Q: The target is UPF0125 protein F4029_05490, from Gammaproteobacteria: MKVEVICATAEAVSAEILDLPEGTPLGEAVRASRFASTPAAAYAVFGKVANADRVLEDGDRIELLRELVIDPKNARRLRADDAASSRQ

The starting nanobody, numbered sequentially along its chain: QVQLQESGGGLVQAGGSLRLSCAASRSISGNYFMNWYRQPPGMQRELVATIFDSGNTIYADSVKGRFTISRDRARNTVYLQMNSLKPEDTGVYYCNAVVTNYGRGTADDYWGQGTQVTVSS

Modelled complex:
Amino acid sequence: MKVEVICATAEAVSAEILDLPEGTPLGEAVRASRFASTPAAAYAVFGKVANADRVLEDGDRIELLRELVIDPKNARRLRADDAASSRQ
Amino acid sequence: QVQLQESGGGLVQAGGSLRLSCAASRSISGNYFMNWYRQPPGMQRELVATIFDSGNTIYADSVKGRFTISRDRARNTVYLQMNSLKPEDTGVYYCNAVVTNYGRGTADDYWGQGTQVTVSS
Repeated sequence: MKVEVICATAEAVSAEILDLPEGTPLGEAVRASRFASTPAAAYAVFGKVANADRVLEDGDRIELLRELVIDPKNARRLRADDAASSRQ
Repeated sequence: QVQLQESGGGLVQAGGSLRLSCAASRSISGNYFMNWYRQPPGMQRELVATIFDSGNTIYADSVKGRFTISRDRARNTVYLQMNSLKPEDTGVYYCNAVVTNYGRGTADDYWGQGTQVTVSS
């Protein structure tokens, strides 16, 4: 399964294509990427906010969202799905 | 370069158990994840299980509840415990390591040569 992980800045877009097992969740894809330590306020798949537990499909494009312009709906959804990150 | 060697295959009766081992020739630096694949006779290679660097795991639906992937980092070895084996589990089992290279753009991909598992009815 191939997925793309993207981090955009005002000046550049950094991207990496990963070949991952089918069934890989979004959080594991980011951890496997060169962006594993990059801070992100949220993640998106094809422009829609997604959580770390989202199971990826072939051809998915993950975007790290660094800027914090979060409306209340998205903030509530992100907080509800953040349980895995609190379990270190 | 990392070399992978599978072991622990053999002939077993249906309902039996086997444990496969995959030893890496040296410690893998950086982030990596390990896979077990199998190739049934005359069929395509299929994913069986994955263990990520985090310790999180994935299983194919056909093996969930019967197979367990685990890792011993000190021994550079990954295991596949296979319980309640069925004739359809017959095939060549391959170990695969995917090493992610932070800041290098591409991952390195390593394969073992395989170990035969035969489950008789």

A: All structures and outcomes here are computed, judged at the predicted binding interface rather than measured.

Q: What happens with N31Y in CDR1 and V98K in CDR3? Binder N31 hydrogen-bonds to the backbone of target R31, while V98 has no steady contact.

A: By the model, this variant is more likely to bind, and it becomes the working design. Y31 hydrogen-bonds to target E28 and packs against R31 and A32, K98 grazes target D19, and the backbone of binder G105 gains a hydrogen bond to target E16. Tyrosine's broad ring or lysine's charge near an aspartate could each help.

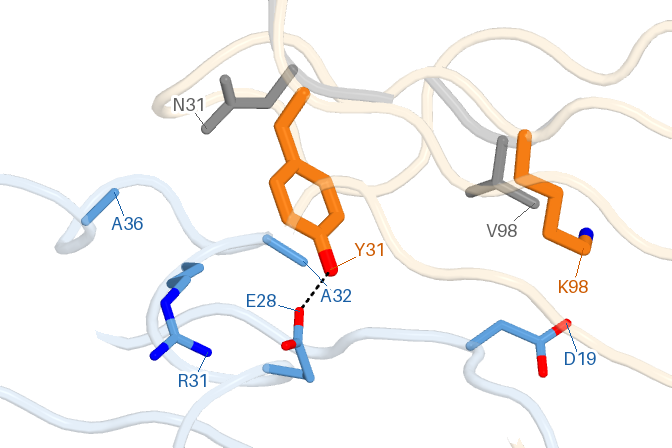
N31Y and V98K near target D19, E28, R31 and A32, with old side chains gray, new ones orange and target residues blue. In every panel, a dashed line is a polar contact in that particular model; only those that persist from model to model count as bonds in the text.

Q: And F52W with T106S? In CDR2, F52 rests against target T24 and E28; in CDR3, T106 only brushes target L18 and D19.

A: Binding becomes far less likely, and the model cannot place the nanobody with confidence. Tryptophan may be too bulky for the space phenylalanine fills, though T106S could contribute.

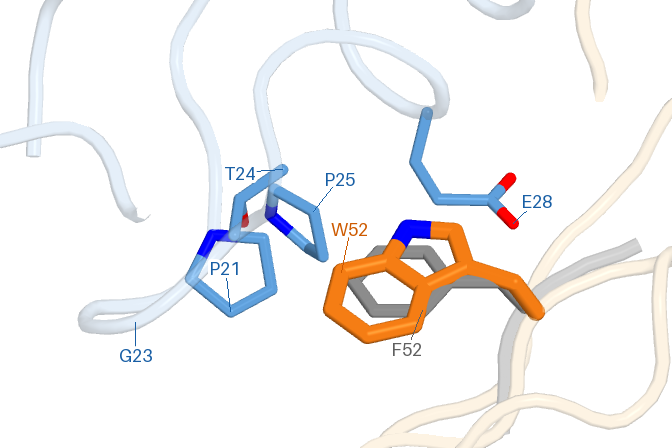
F52W beside target T24, P25 and E28.

Q: What about F33R and N35L in CDR1? F33 lies against target L20 and P21, and N35 just reaches that proline.

A: This pair is predicted to be much less likely to bind. No reliable pose emerges. Arginine would put a charge against a nonpolar patch, which is usually costly, and leucine may fit poorly where asparagine sat.

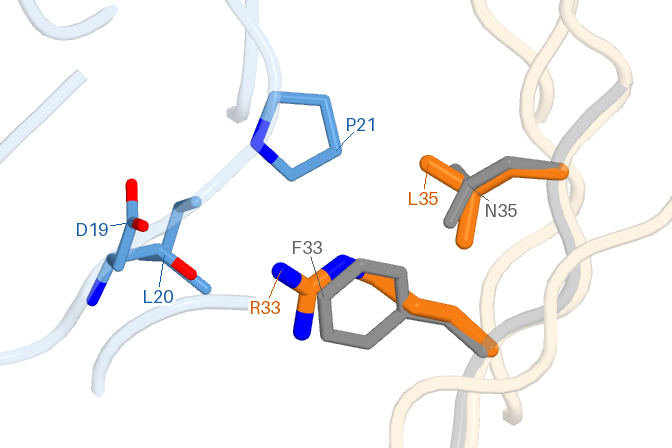
F33R and N35L near target D19, L20 and P21, with the variant laid onto the earlier design's pose.

Q: How do F52Y and I58L fare in CDR2? F52 contacts target T24 and E28, and I58 covers target P21 and G23.

A: The predicted chance of binding is about the same, so the working design stands. Y52 keeps the ring's packing, extends it to target P25 and hydrogen-bonds to T24, while L58 retains only G23. Binder Y31 gains a hydrogen bond to the backbone of target E28, and G105 loses its bond to target E16. These conservative swaps seem to trade gains for losses.

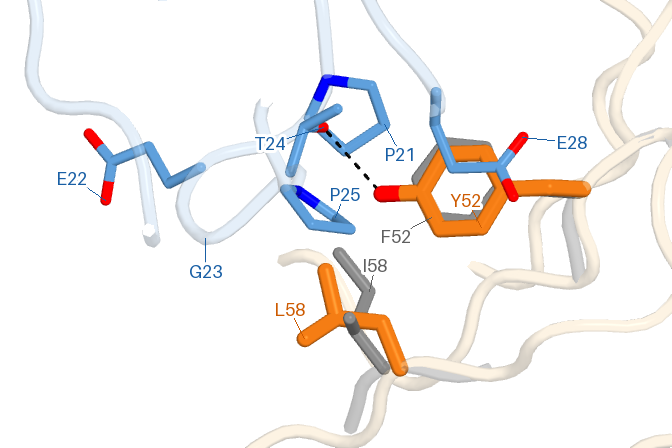
F52Y and I58L beside target P21, G23, T24, P25 and E28.

Q: Suppose F52K replaces the ring against target T24 and E28, and T106L changes the residue skimming target L18 and D19?

A: The model rates binding as far less likely and finds no dependable pose. Lysine could in principle pair with target E28, but it lacks the flat face that probably matters here. The effect of T106L cannot be separated out.

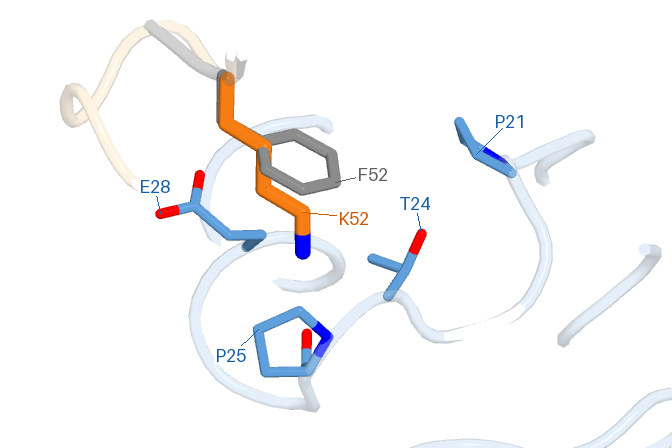
F52K near target T24, P25 and E28, with the variant laid onto the earlier design's pose.

Q: What of N35Y with I58V? N35 sits at the edge of target P21, and I58 leans on target P21 and G23.

A: Together they make the design much less likely to bind, by the model. Its placement becomes uncertain. Tyrosine might crowd the proline, while valine, a carbon shorter than isoleucine, might leave a gap.

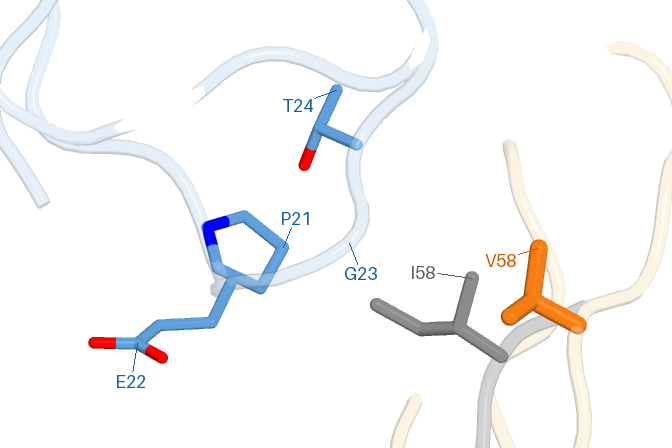
I58V near target P21, E22 and G23.

Q: What do I28L and Y31N do in CDR1? Binder I28 has no regular contact, whereas Y31 hydrogen-bonds to target E28 and packs against R31 and A32.

A: The variant is about as likely to bind, by the model, and neither edit is kept. L28 stays off the target, and N31 only grazes target R31. The tyrosine's contacts thus look dispensable here, hinting that K98 supplied much of the first gain, although I28L clouds the comparison.

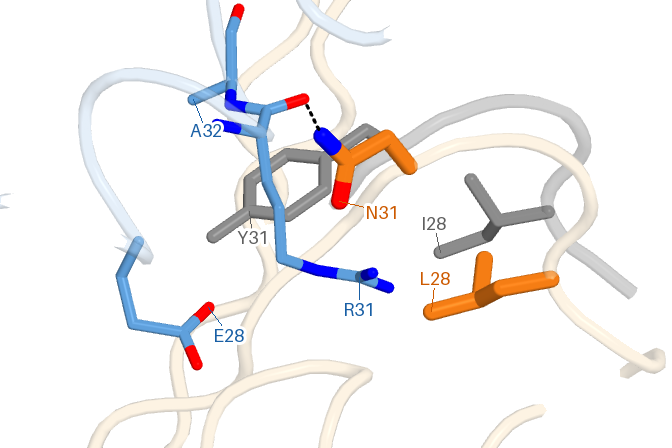
Y31N and I28L, with target E28, R31 and A32.

Q: How about F52Y with S54K? Both CDR2 residues meet target E28: F52 packs against it and T24, and S54 hydrogen-bonds to it.

A: Predicted binding is far less likely, with no trustworthy pose. Since F52Y is tolerated alongside I58L, suspicion falls on S54K. Despite its complementary charge, lysine may be too long to replace serine's close hydrogen bond, and target R31 nearby could repel it.

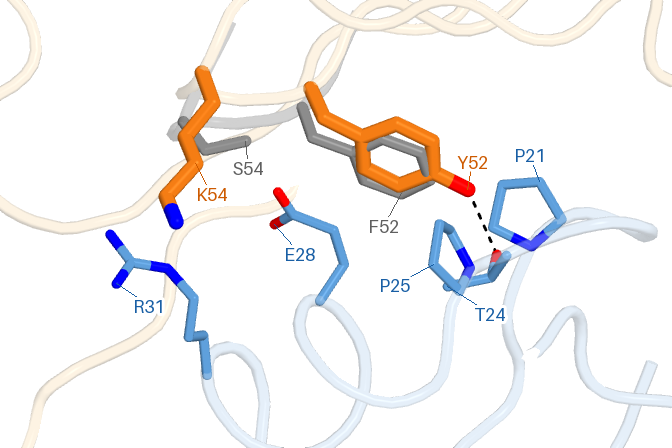
F52Y and S54K near target T24, E28 and R31.

Q: And T100R alone? This CDR3 threonine packs against target A32 and hydrogen-bonds to its backbone.

A: The model finds this variant more likely to bind, so R100 joins the working design. It keeps the backbone bond to target A32, packs against S33 and forms a salt bridge with E16, while binder G105 loses its bond to that glutamate. Arginine's reach probably lets it hold the old anchor and add a charge pair.

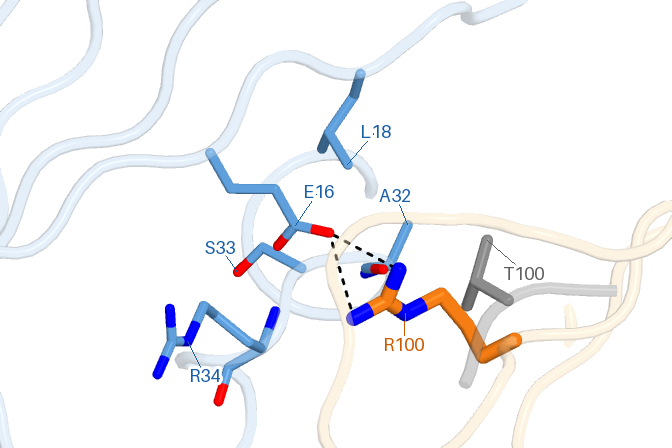
T100R beside target E16, A32 and S33.

Q: What comes of Y31M with G105R? Y31 now rests on target R31 and A32, and G105, in CDR3, has no lasting contact.

A: Binding is less likely, by the model, so both are dropped. M31 makes no steady contact, and R105 merely brushes target I17. Binder Y32 picks up packing on target A32, and binder N56 on target E28. Because losing Y31 is tolerated earlier, replacing a flexible glycine may be the cost, but the contacts don't settle it.

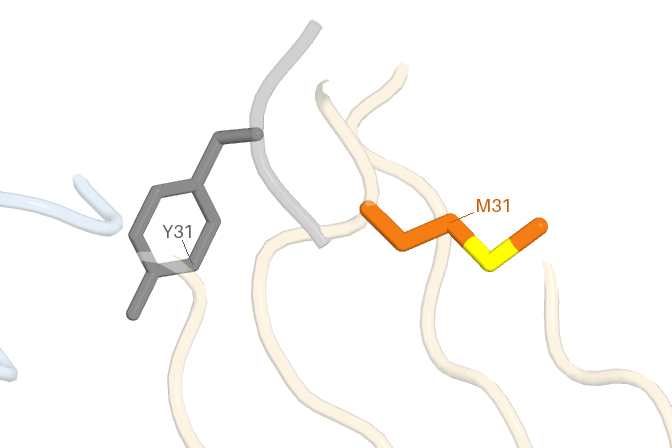
Y31M, with the old binder laid onto the new pose and no target residue close enough to draw.

Q: What does N35F do by itself, given that N35 has only a glancing contact with target P21?

A: It leaves the design far less likely to bind, and the model settles on no clear pose. Here the loss belongs to one edit. Leucine and tyrosine at this position also accompany large losses, suggesting a tight spot that suits a small polar residue.

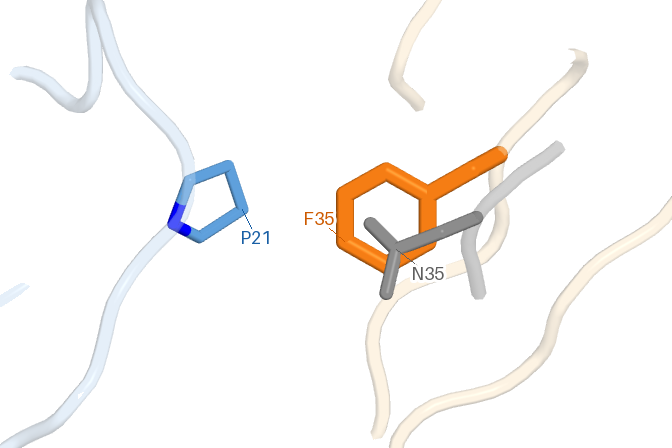
N35F next to target P21.

Q: And Y31N with S54D? Y31 lies against target R31 and A32, and S54 hydrogen-bonds to target E28.

A: By the model, this variant is much less likely to bind. It has no convincing pose. Y31N is tolerated in an earlier variant, so S54D is the likelier cause: it would set a negative charge against target E28. With both lysine and aspartate faring poorly, a small neutral hydrogen-bond donor seems to suit this position.

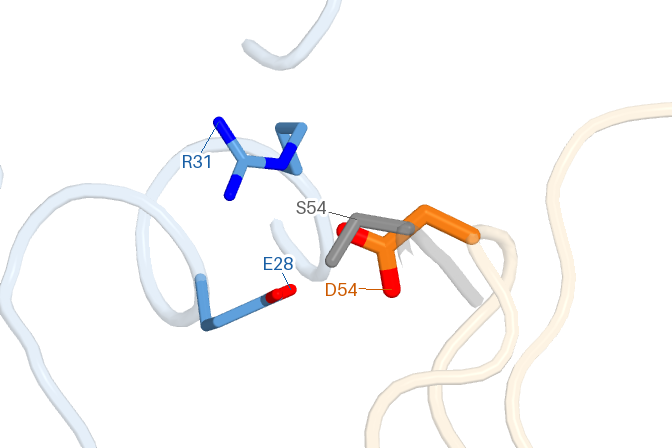
S54D near target E28 and R31.

Q: What about F33I with A107L? F33 covers target L20 and P21, while A107, in CDR3, makes no consistent contact.

A: The pair is far more likely to bind, by the model, and both enter the working design. I33 keeps the contact with target P21, and L107 packs against target L18. Binder K98 now packs on target L20 and hydrogen-bonds to the backbone of D19, and framework L47 gains target E22. The smaller isoleucine may make room for the lysine while leucine adds a hydrophobic contact, but neither edit is tested alone.

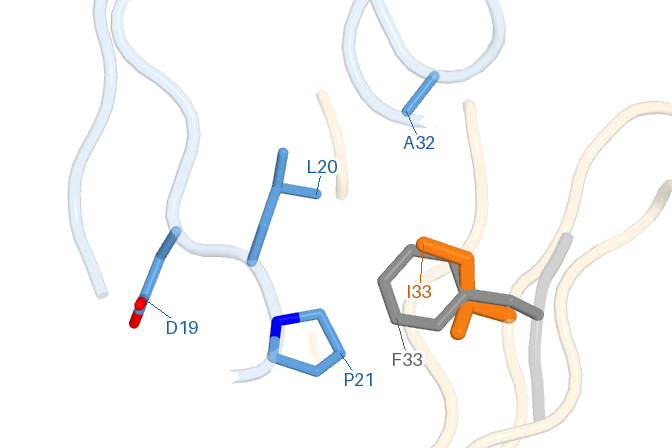
F33I near target D19, L20 and P21.

Q: How do F52T and K98H fare? F52 spans target T24, P25 and E28. K98 runs along target D19, L20 and P21, hydrogen-bonding to the D19 backbone.

A: Binding is predicted to be far less likely, and the pose becomes unreliable. Threonine offers much less packing surface than phenylalanine, and histidine lacks lysine's reach and dependable charge. Either could be responsible.

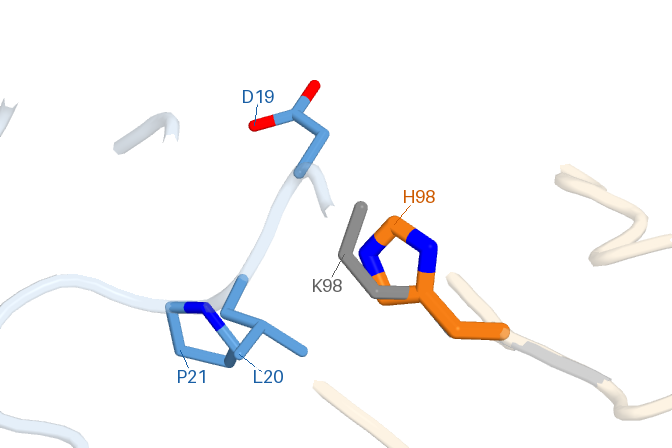
K98H near target D19, L20 and P21, with the variant laid onto the earlier design's pose.

Q: What happens with N56M and L107M? In CDR2, N56 hydrogen-bonds to target E28, and L107 sits against target L18.

A: This variant is less likely to bind, by the model, and is set aside. M56 packs on target P25 instead, and M107 shifts to target A32. Binder Y31 regains a hydrogen bond to target E28, while L47 loses target E22. The new contacts apparently don't repay the loss of asparagine's hydrogen bond and the leucine pairing.

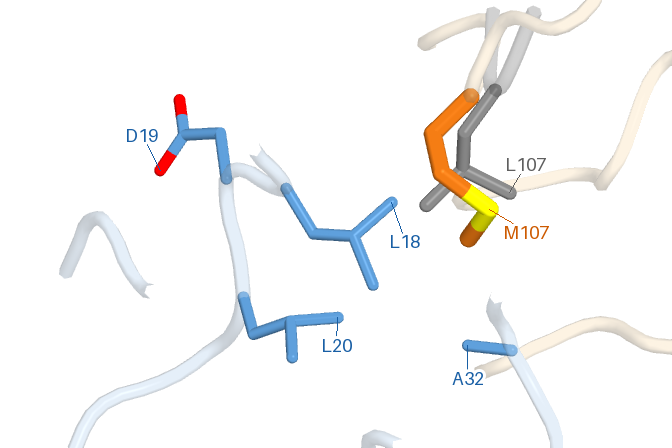
L107M near target L18 and A32.

Q: And K98S with R100S? K98 holds the target stretch from D19 to P21, while R100 pairs with target E16 and bonds to the backbone of A32.

A: The model makes binding far less likely. The nanobody adopts a different pose, with S98 grazing target V13 and S100 hydrogen-bonding to target E4. Short, neutral serines presumably cannot reach the partners that anchor CDR3.

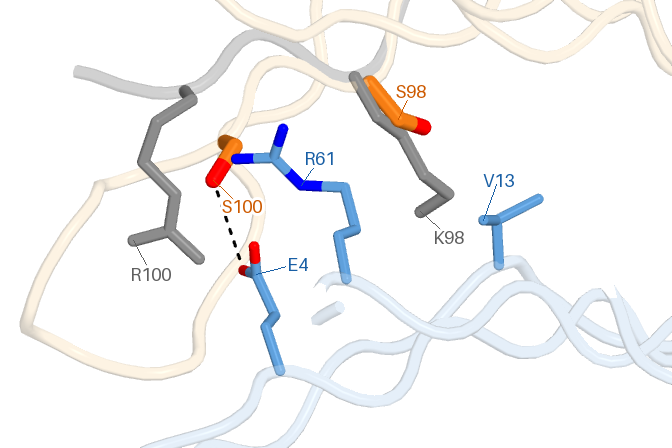
K98S and R100S with target E4, V13 and R61, the old binder laid onto the new pose.

Q: Which design is best overall?

A: The one carrying N31Y, F33I, V98K, T100R and A107L. By the model, it is far more likely to bind than the start, and its interface is confidently predicted: QVQLQESGGGLVQAGGSLRLSCAASRSISGYYIMNWYRQPPGMQRELVATIFDSGNTIYADSVKGRFTISRDRARNTVYLQMNSLKPEDTGVYYCNAKVRNYGRGTLDDYWGQGTQVTVSS

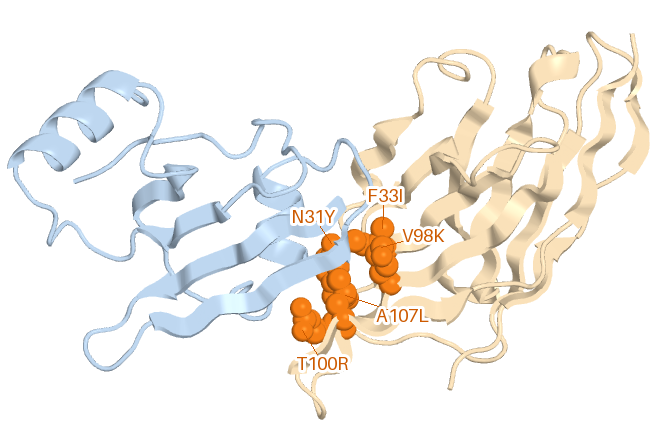
The final complex, with the target pale blue, the binder pale orange and side chains that differ from the start as orange spheres.

Q: What does this target want from a binder?

A: The predictions favor long, positive side chains in CDR3: K98 along target D19 to P21, and R100 reaching target E16 and A32. They favor nonpolar packing too, with binder I33, L47 and T50 around target P21, I58 on target G23 and L107 on target L18. Binder position 52 suits phenylalanine or tyrosine over target T24, P25 and E28, with small, neutral S54 and N56 hydrogen-bonding to that glutamate. The tyrosine at binder position 31 appears less critical.

They argue against bulk at binder position 35, which has the clearest evidence. From paired edits, they also discourage charge at 33 or 54, tryptophan or nonaromatic residues at 52, and shortening 98 and 100. Binder D109 remains close to the like-charged target D19, a possible repulsion that no variant tests.